The starting design is a 67-residue, three-helix minibinder, and its target is a DNA-binding MarR family transcriptional regulator from Nocardiopsis.

Target sequence: MNEASAWVSPLWQLTGFRLIKLGELLQATTASAFEELEVSPRQFHVLAATASMADPSQQELSRALGIDPNVMVGVVDDLERQGLAERVRNPRDRRRYIVTPTARALEVLERARAEAERLERAFFAELNEDERAALHELSGRLVAAHPRVTKTE

Starting binder: SDDEDDESEEELLQQLRNQLRYAIEAKERGASAKAIEDLQFLAYMFIVMYGLFPDEETFELAQRLAQ

This is the structural model for those sequences.
């Protein structure tokens, strides 16, 4: 009561404002952590897809990721130049190529996965396990119940 | 502020939706649970690395995929 010289923001007292700020902070934290990977988010996304799909062609990658085929050619070219992907002739159809991640690329993907998991855990570290579980449940319930989410069927 | 990529954000959201639709189609064709898990993780990483705010359609697709 005797802290008249301190400024208090009424916005910070609103739970909704805090949720908006948390979303911004989570994004900023995770975005900055990936700047050191030497690949763009699009390059990473394509690379991760090559590791997740069975012997994908460039056309299959384009369809799966919704990326324009001409853009995909350039992304795969860049990945090859960096030693992160290879085009390998399909042994069952030598006119076609499979896009395959290199061993170095698999190391990049594993580091990125581990870092993303570490950053998420660190972001919530001020909460104990019961509080994290409650936040997970409450946030999911609020999102699932919102009319804009249930209405878009 | 000065961001040339406003339409790039909508293109990214469309890519995310397409990826989720691909995963739903793969599940309908009988893809393994592991394959579906990997595709879901890929979508999550896409959101995180691009700093996206998924729209309502994205959440609906994700719910369909989880069921």
């Amino acid at each position: 009561m005797n802290e008249a010289s301190a400024w208090v923001s009424p916005l910070w007292q609103l739970t909704g404002f805090r949720l908006i700020k948390l979303g911004e902070l989570l994004q900023a934290t995770t975005a900055s952590a990936f700047e050191e990977l030497e690949v763009s988010p699009r390059q990473f996304h394509v690379l991760a897809a090559t590791a997740s799909m069975a012997d994908p062609s460039q056309q299959e990658l384009s369809r799966a990721l919704g990326i324009d085929p001409n853009v995909m050619v350039g992304v795969v070219d860049d990945l090859e130049r960096q030693g992160l992907a290879e085009r390998v002739r399909n042994p069952r159809d030598r006119r076609r190529y499979i896009v395959t991640p290199t061993a170095r690329a698999l190391e990049v993907l594993e580091r990125a996965r581990a870092e993303a998991e570490r950053l998420e855990r660190a972001f919530f570290a001020e909460l104990n396990e019961d509080e994290r579980a409650a936040l997970h449940e409450l946030s999911g319930r609020l999102v699932a119940a919102h009319p804009r989410v249930t209405k878009t069927e | 502020s000065d961001d040339e990529d406003d339409e790039s954000e909508e293109e990214l959201l469309q890519q995310l939706r397409n990826q989720l639709r691909y995963a739903i189609e793969a599940k309908e064709r009988g893809a393994s649970a592991k394959a579906i898990e990997d595709l879901q993780f890929l979508a999550y990483m896409f959101i995180v690395m691009y700093g996206l705010f998924p729209d309502e359609e994205t959440f609906e697709l994700a719910q369909r995929l989880a069921q």

The binder's second helix lies across the target's helices, resting Met45 and Met49 against target Phe34. Its first helix reaches target His45, Met53 and Leu65, and its third meets target Arg148 and Val149. All structures and outcomes here are computed, with no experimental confirmation. Each variant adds binder mutations to the best design so far, and only improvements are carried forward.

The first variant combines Leu42Tyr, Met49Asp and Glu60Arg. Leu42 touches target Ala48, Met49 meets target Phe34, Pro41 and Phe44, and Glu60 has no steady partner. With these mutations, predicted association seems to hold. Tyr42 adds target Phe44 and Ser52, Asp49 loses that phenylalanine, and Arg60 stays free, so gain and loss may cancel.

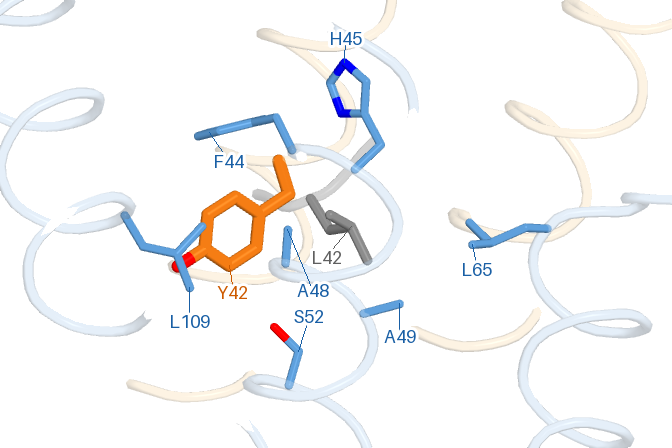
Leu42Tyr near target Phe44, Ala48 and Ser52, with the old side chain gray, the new one orange and target residues blue. Here and below, any dashes link polar atoms that lie close in one sampled model; the description keeps to bonds found in a majority of the models.

Leu42Tyr returns with Tyr50Met and Glu56Asn. Tyr50 hydrogen-bonds to the backbone of target Arg42, and Glu56 forms a salt bridge with target Arg148. This binder is predicted to stick about as well as the starting design. Both links disappear, but Asn56 bonds to the target's Arg148 backbone and Tyr42 reaches target Leu109, perhaps compensating.

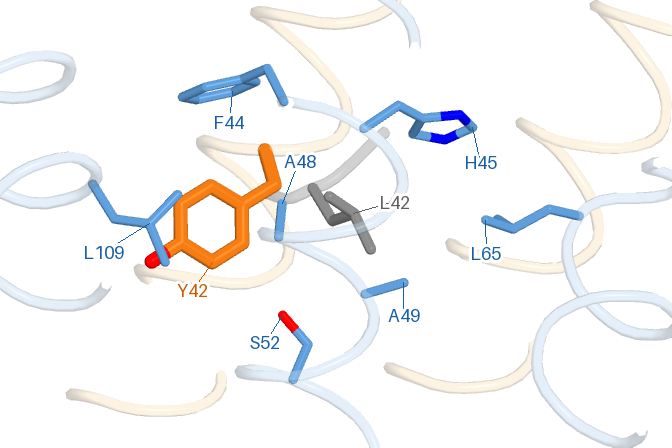
Leu42Tyr near target Ala48 and Leu109.

Next come Asn18Gly, Tyr22Asp and Phe46Ala. Asn18 grazes target Ala64 and Gly66, while Tyr22 and Phe46 lean on target Met53 and His45, respectively. Together they are a large setback for predicted binding. No reliable pose emerges; losing two aromatic rings and putting flexible glycine in a helix could both contribute.

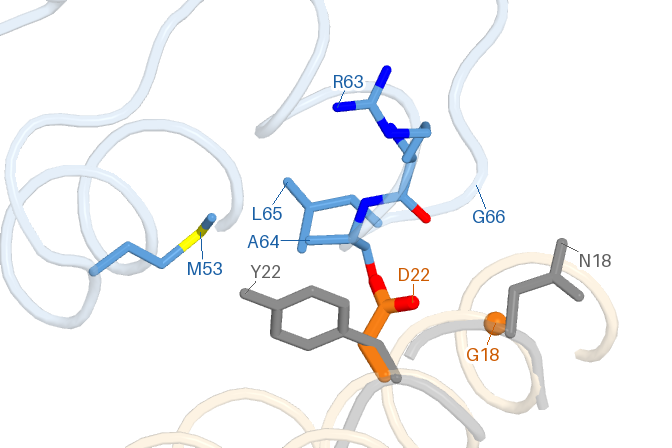
Tyr22Asp and Asn18Gly, laid onto the earlier pose, near target Met53, Ala64 and Gly66.

Gln15Gly, Tyr44Arg and Gly51Tyr alter, in turn, a contact with target Gly66, a hydrogen bond to target Glu120 and a faint touch on target Gln27. The prediction is weakened binding. The binder's placement is uncertain, so contacts cannot explain the loss.

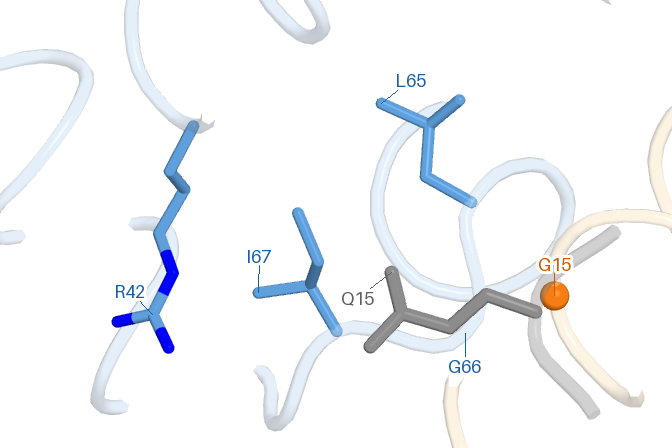
Gln15Gly near target Leu65, Gly66 and Ile67.

Another variant carries Asn18Ala, Val48Met and Glu60Arg. Of the old residues, only Val48 makes firm contact, with target Thr30. The modelled hold on the target is tighter, making this the best design so far. Ala18 remains peripheral, Met48 adds target Gln27, and Arg60 bonds to the backbone of target Arg148, Val149 and Lys151. Arginine suits exposed backbone oxygens and may help, though it made no such bonds in the first variant.

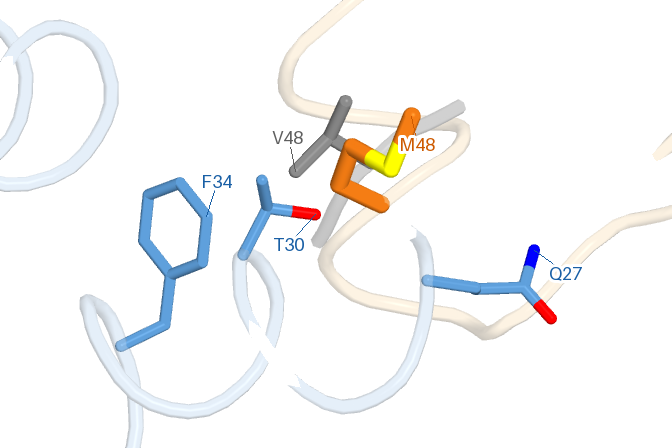
Val48Met near target Gln27, Thr30 and Phe34.

On this new base come Ser1Asp, Tyr22Ala and Asp38Asn. Ser1 is free, Tyr22 covers target Met53 and Ala64, and Asp38 pairs with target Arg113. Set against the best design so far, predicted binding is inferior. None of the new residues keeps a steady contact, suggesting that the ring, the salt bridge or both matter.

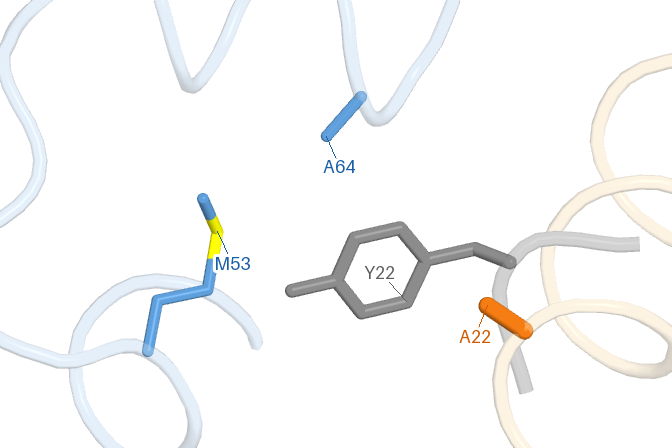
Tyr22Ala near target Met53 and Ala64.

Glu4Asp, Gln19Glu and Met49Ala follow. Glu4 is unengaged, Gln19 hydrogen-bonds to target His45, and Met49 occupies its hydrophobic patch. With these mutations, predicted association seems to deteriorate. Glu19 loses target His45 and Ala49 loses target Phe44. The first variant tolerated similar losses, so the cause is unclear.

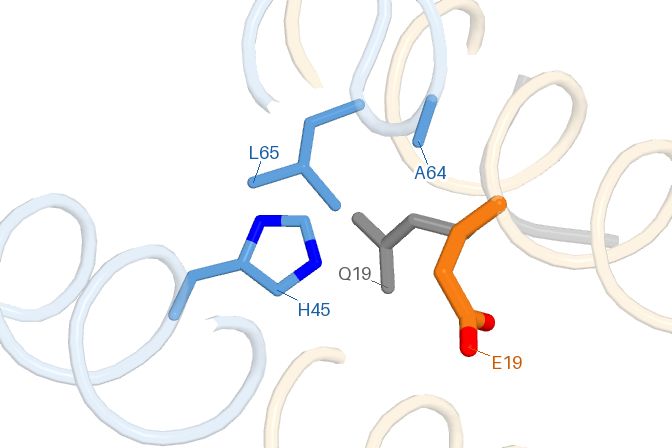
Gln19Glu near target His45, Ala64 and Leu65.

Asp2Ser and Glu4Asp change two unengaged residues, while Tyr44Arg replaces the hydrogen-bond partner of target Glu120. This binder is expected to stick better than the best design so far, and replaces it. Ser2 and Asp4 stay free, whereas Arg44 forms a salt bridge with that glutamate. Charge pairing plausibly helps; the earlier loss with Tyr44Arg may reflect its companions or the different base.

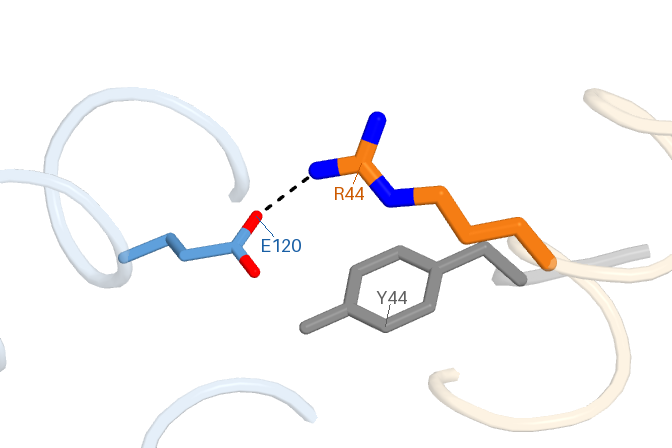
Tyr44Arg beside target Glu120.

Now consider Arg21Asn, Tyr22Leu and Arg60Leu. Arg21 has no partner, Tyr22 rests on target Arg63 and Ala64, and Arg60 bonds to the backbone of the target's tail. The combination is a major setback for predicted binding. No dependable pose results, but leucine's inability to supply a ring or side-chain hydrogen bonds may matter.

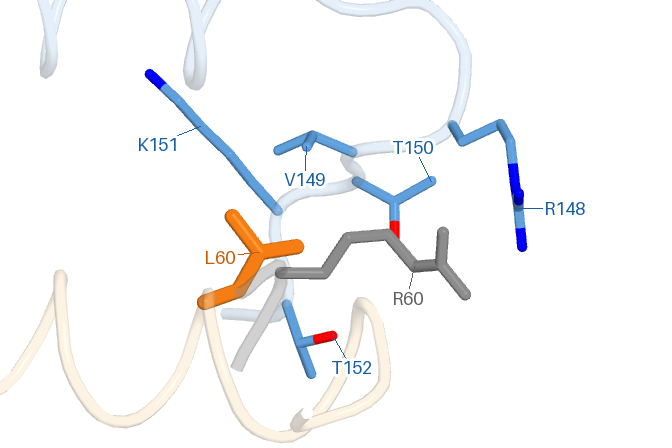
Arg60Leu near target Arg148, Val149 and Lys151.

Leu39Trp, Leu42Ile and Phe46His all lie in the second helix. Leu39 only brushes target Ala64, Leu42 touches target Ala48, Ala49 and Ser52, and Phe46 meets target His45. The computed hold is tighter, and all three are kept. Trp39 spreads over target Ala49, Met53, Ala64 and Leu65 and hydrogen-bonds to target Ser52. Ile42 retains target Ala48, and His46 stays on target His45. The large indole probably fills unused space, though its effect is not isolated.

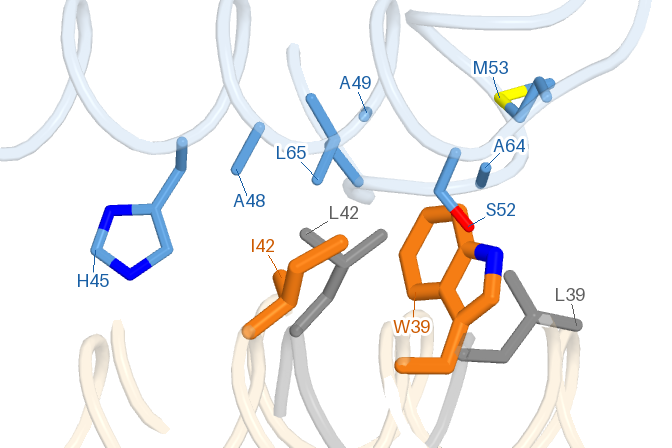
Leu42Ile and Leu39Trp near target Ala48, Ser52, Met53 and Leu65.

The next variant has Met45Arg, Tyr50Asn and Leu52Ile. Met45 lies against target Phe34 and Phe44, Tyr50 against target Pro41, and Leu52 skims target Gln27. Compared with the best design so far, predicted binding is far inferior. Arg45 gains a salt bridge to target Glu120, but Asn50 leaves the proline and Trp39 loses its hydrogen bond. A charge among aromatic rings may cost more than the bridge repays.

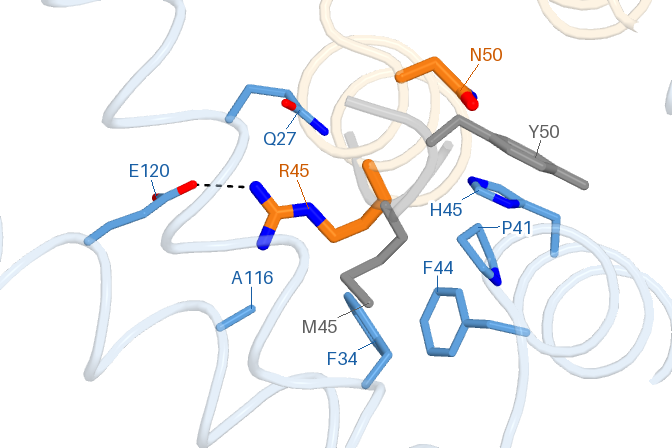
Met45Arg and Tyr50Asn near target Phe34, Pro41, Phe44 and Glu120.

Gln15Glu, Phe53Ser and Arg60Glu change residues touching the target's Gly66, Gln27 and tail, where Arg60 now also pairs with target Glu153. With these mutations, modelled association seems to worsen. Glu15 gains a salt bridge to target Arg42, but Ser53 disengages and Glu60 only grazes target Lys151. Glutamate's side chain cannot donate arginine's hydrogen bonds and may be repelled by target Glu153.

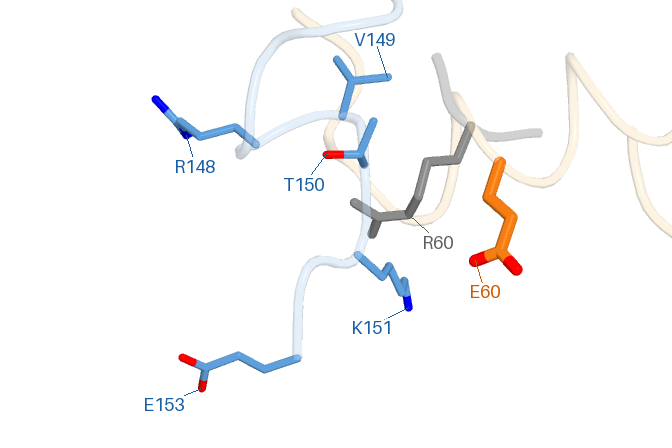
Arg60Glu near target Arg148, Lys151 and Glu153.

Glu7Trp, Gln15Tyr and Tyr22Gln come next. Glu7 pairs with target Arg42, Gln15 touches target Gly66, and Tyr22 covers target Met53 and Ala64. This binder is predicted to stick far worse than the best design so far. The new rings keep their positions' partners, but the salt bridge goes, Gln22 loses target Met53, and Trp39 loses target Ala49 and Ser52. The disturbance thus appears to reach the second helix.

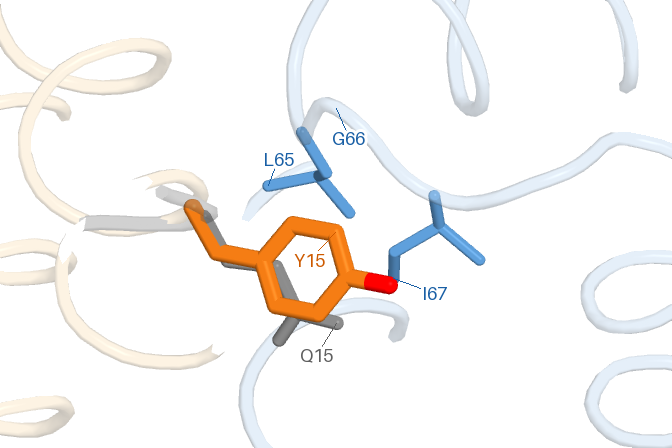
Gln15Tyr near target Leu65, Gly66 and Ile67.

Glu25Leu, Met49Val and Glu56Phe replace the methionine on the hydrophobic patch and two glutamates paired with target Arg63 and Arg148. They are a large setback for computed binding. Both salt bridges vanish, and Val49 falls short of target Phe44. Positions 49 and 56 have each tolerated change, so accumulated losses or valine's poor fit in helices may be responsible.

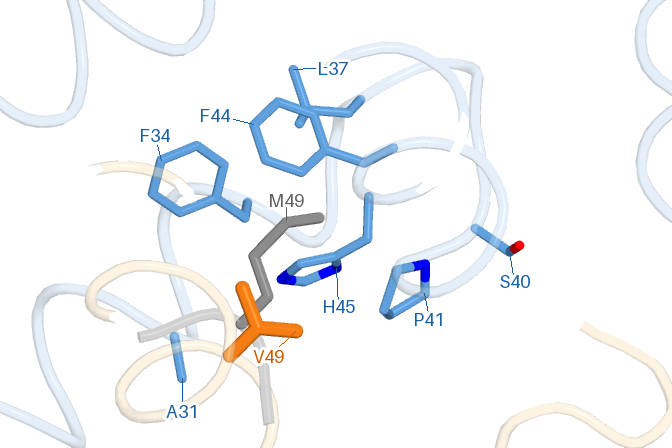
Met49Val near target Phe34, Pro41 and Phe44.

Phe41Gln, Met45Leu and His46Tyr alter the second helix, whose Phe41 touches target Phe44 and Arg113, Met45 target Phe34 and Phe44, and His46 target His45. The prediction is greatly weakened binding. Without a trustworthy pose, disrupted central packing is only a guess.

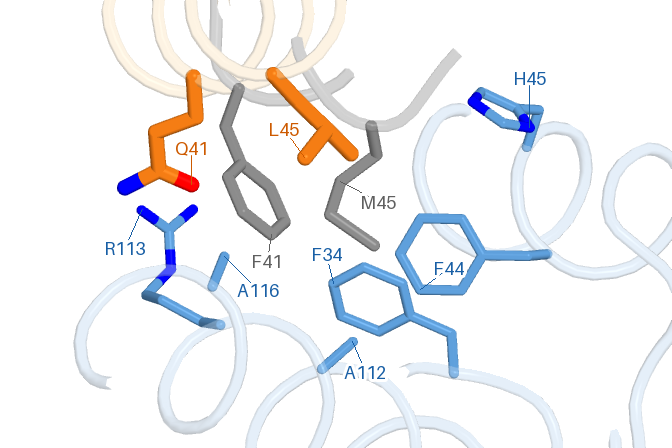
Met45Leu and Phe41Gln, laid onto the earlier pose, near target Phe34, Phe44 and Arg113.

Asp38Trp, Glu56Met and Phe59Val replace the salt-bridge partners of target Arg113 and Arg148 and a ring lying on target Val143 and Val149. The predicted hold is neither clearly tighter nor looser. Trp38 settles against target Ala48, Ser52 and Leu109 and bonds to that alanine's backbone, possibly offsetting the lost bridges and Val59's shorter reach.

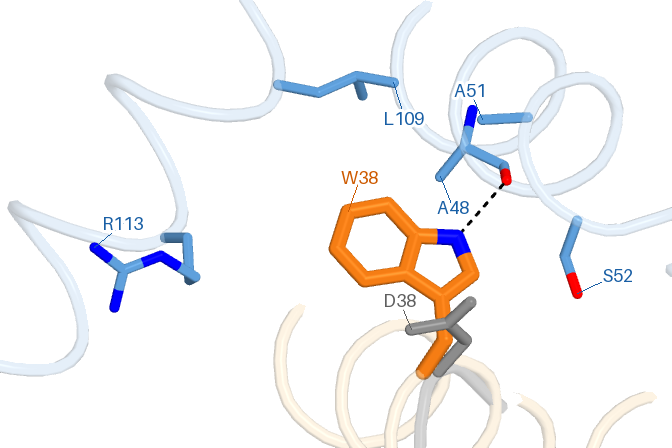
Asp38Trp near target Ala48, Ser52, Leu109 and Arg113.

Gln15Trp, Gly51His and Phe53Gln change the contact with target Gly66 and two loop residues beside target Gln27. Against the best design so far, computed binding is far inferior. Trp15 and His51 bond to the backbone of target Gly66 and Ala31, respectively, yet Gln53 makes little contact and Trp39 again loses target Ala49 and Ser52. Gains at the edges may come at the centre's expense.

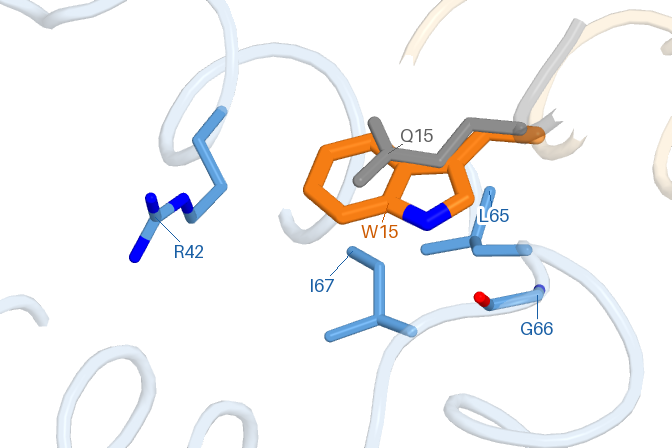
Gln15Trp near target Gly66 and Ile67.

The best design overall carries Asp2Ser, Glu4Asp, Asn18Ala, Leu39Trp, Leu42Ile, Tyr44Arg, Phe46His, Val48Met and Glu60Arg, and is predicted to bind far better than the start, with a confidently modelled interface.

Final binder: SSDDDDESEEELLQQLRAQLRYAIEAKERGASAKAIEDWQFIARMHIMMYGLFPDEETFRLAQRLAQ

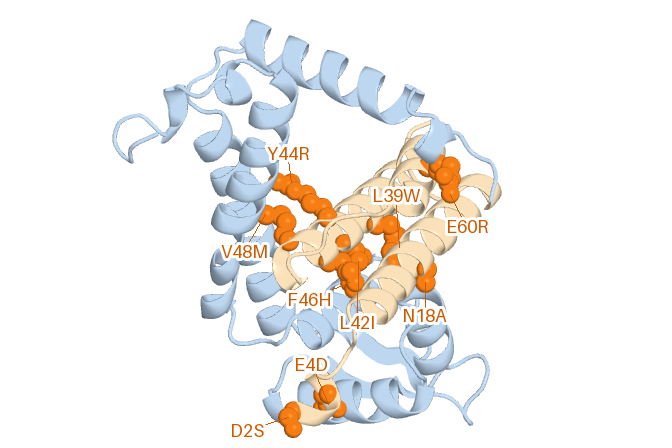
The final complex, with the target pale blue, the binder pale orange and side chains that differ from the start as orange spheres.

Because mutations come in groups, individual preferences remain inferences. The predictions favor a second helix that presents hydrophobic Phe41, Met45, Met48 and Met49 to the patch around target Phe34 and Phe44, with Trp39 reaching target Ser52 and Met53, and Ile42 and His46 beside target His45. They favor an aromatic Tyr22 on one flank and Arg60, donating hydrogen bonds to the target's tail, on the other. Arginine also suits binder position 44, although in the final model it bonds to the backbone of target Ala116 rather than to target Glu120. Binder positions 38, 42 and 56 appear more adaptable.

The predictions disfavor combinations that remove Tyr22 or Arg60, put charge at binder position 45, or replace Gln15. Above all, they favor keeping Trp39 seated: every variant whose model shows its bond to target Ser52 lost fares far worse, whatever contacts it gains.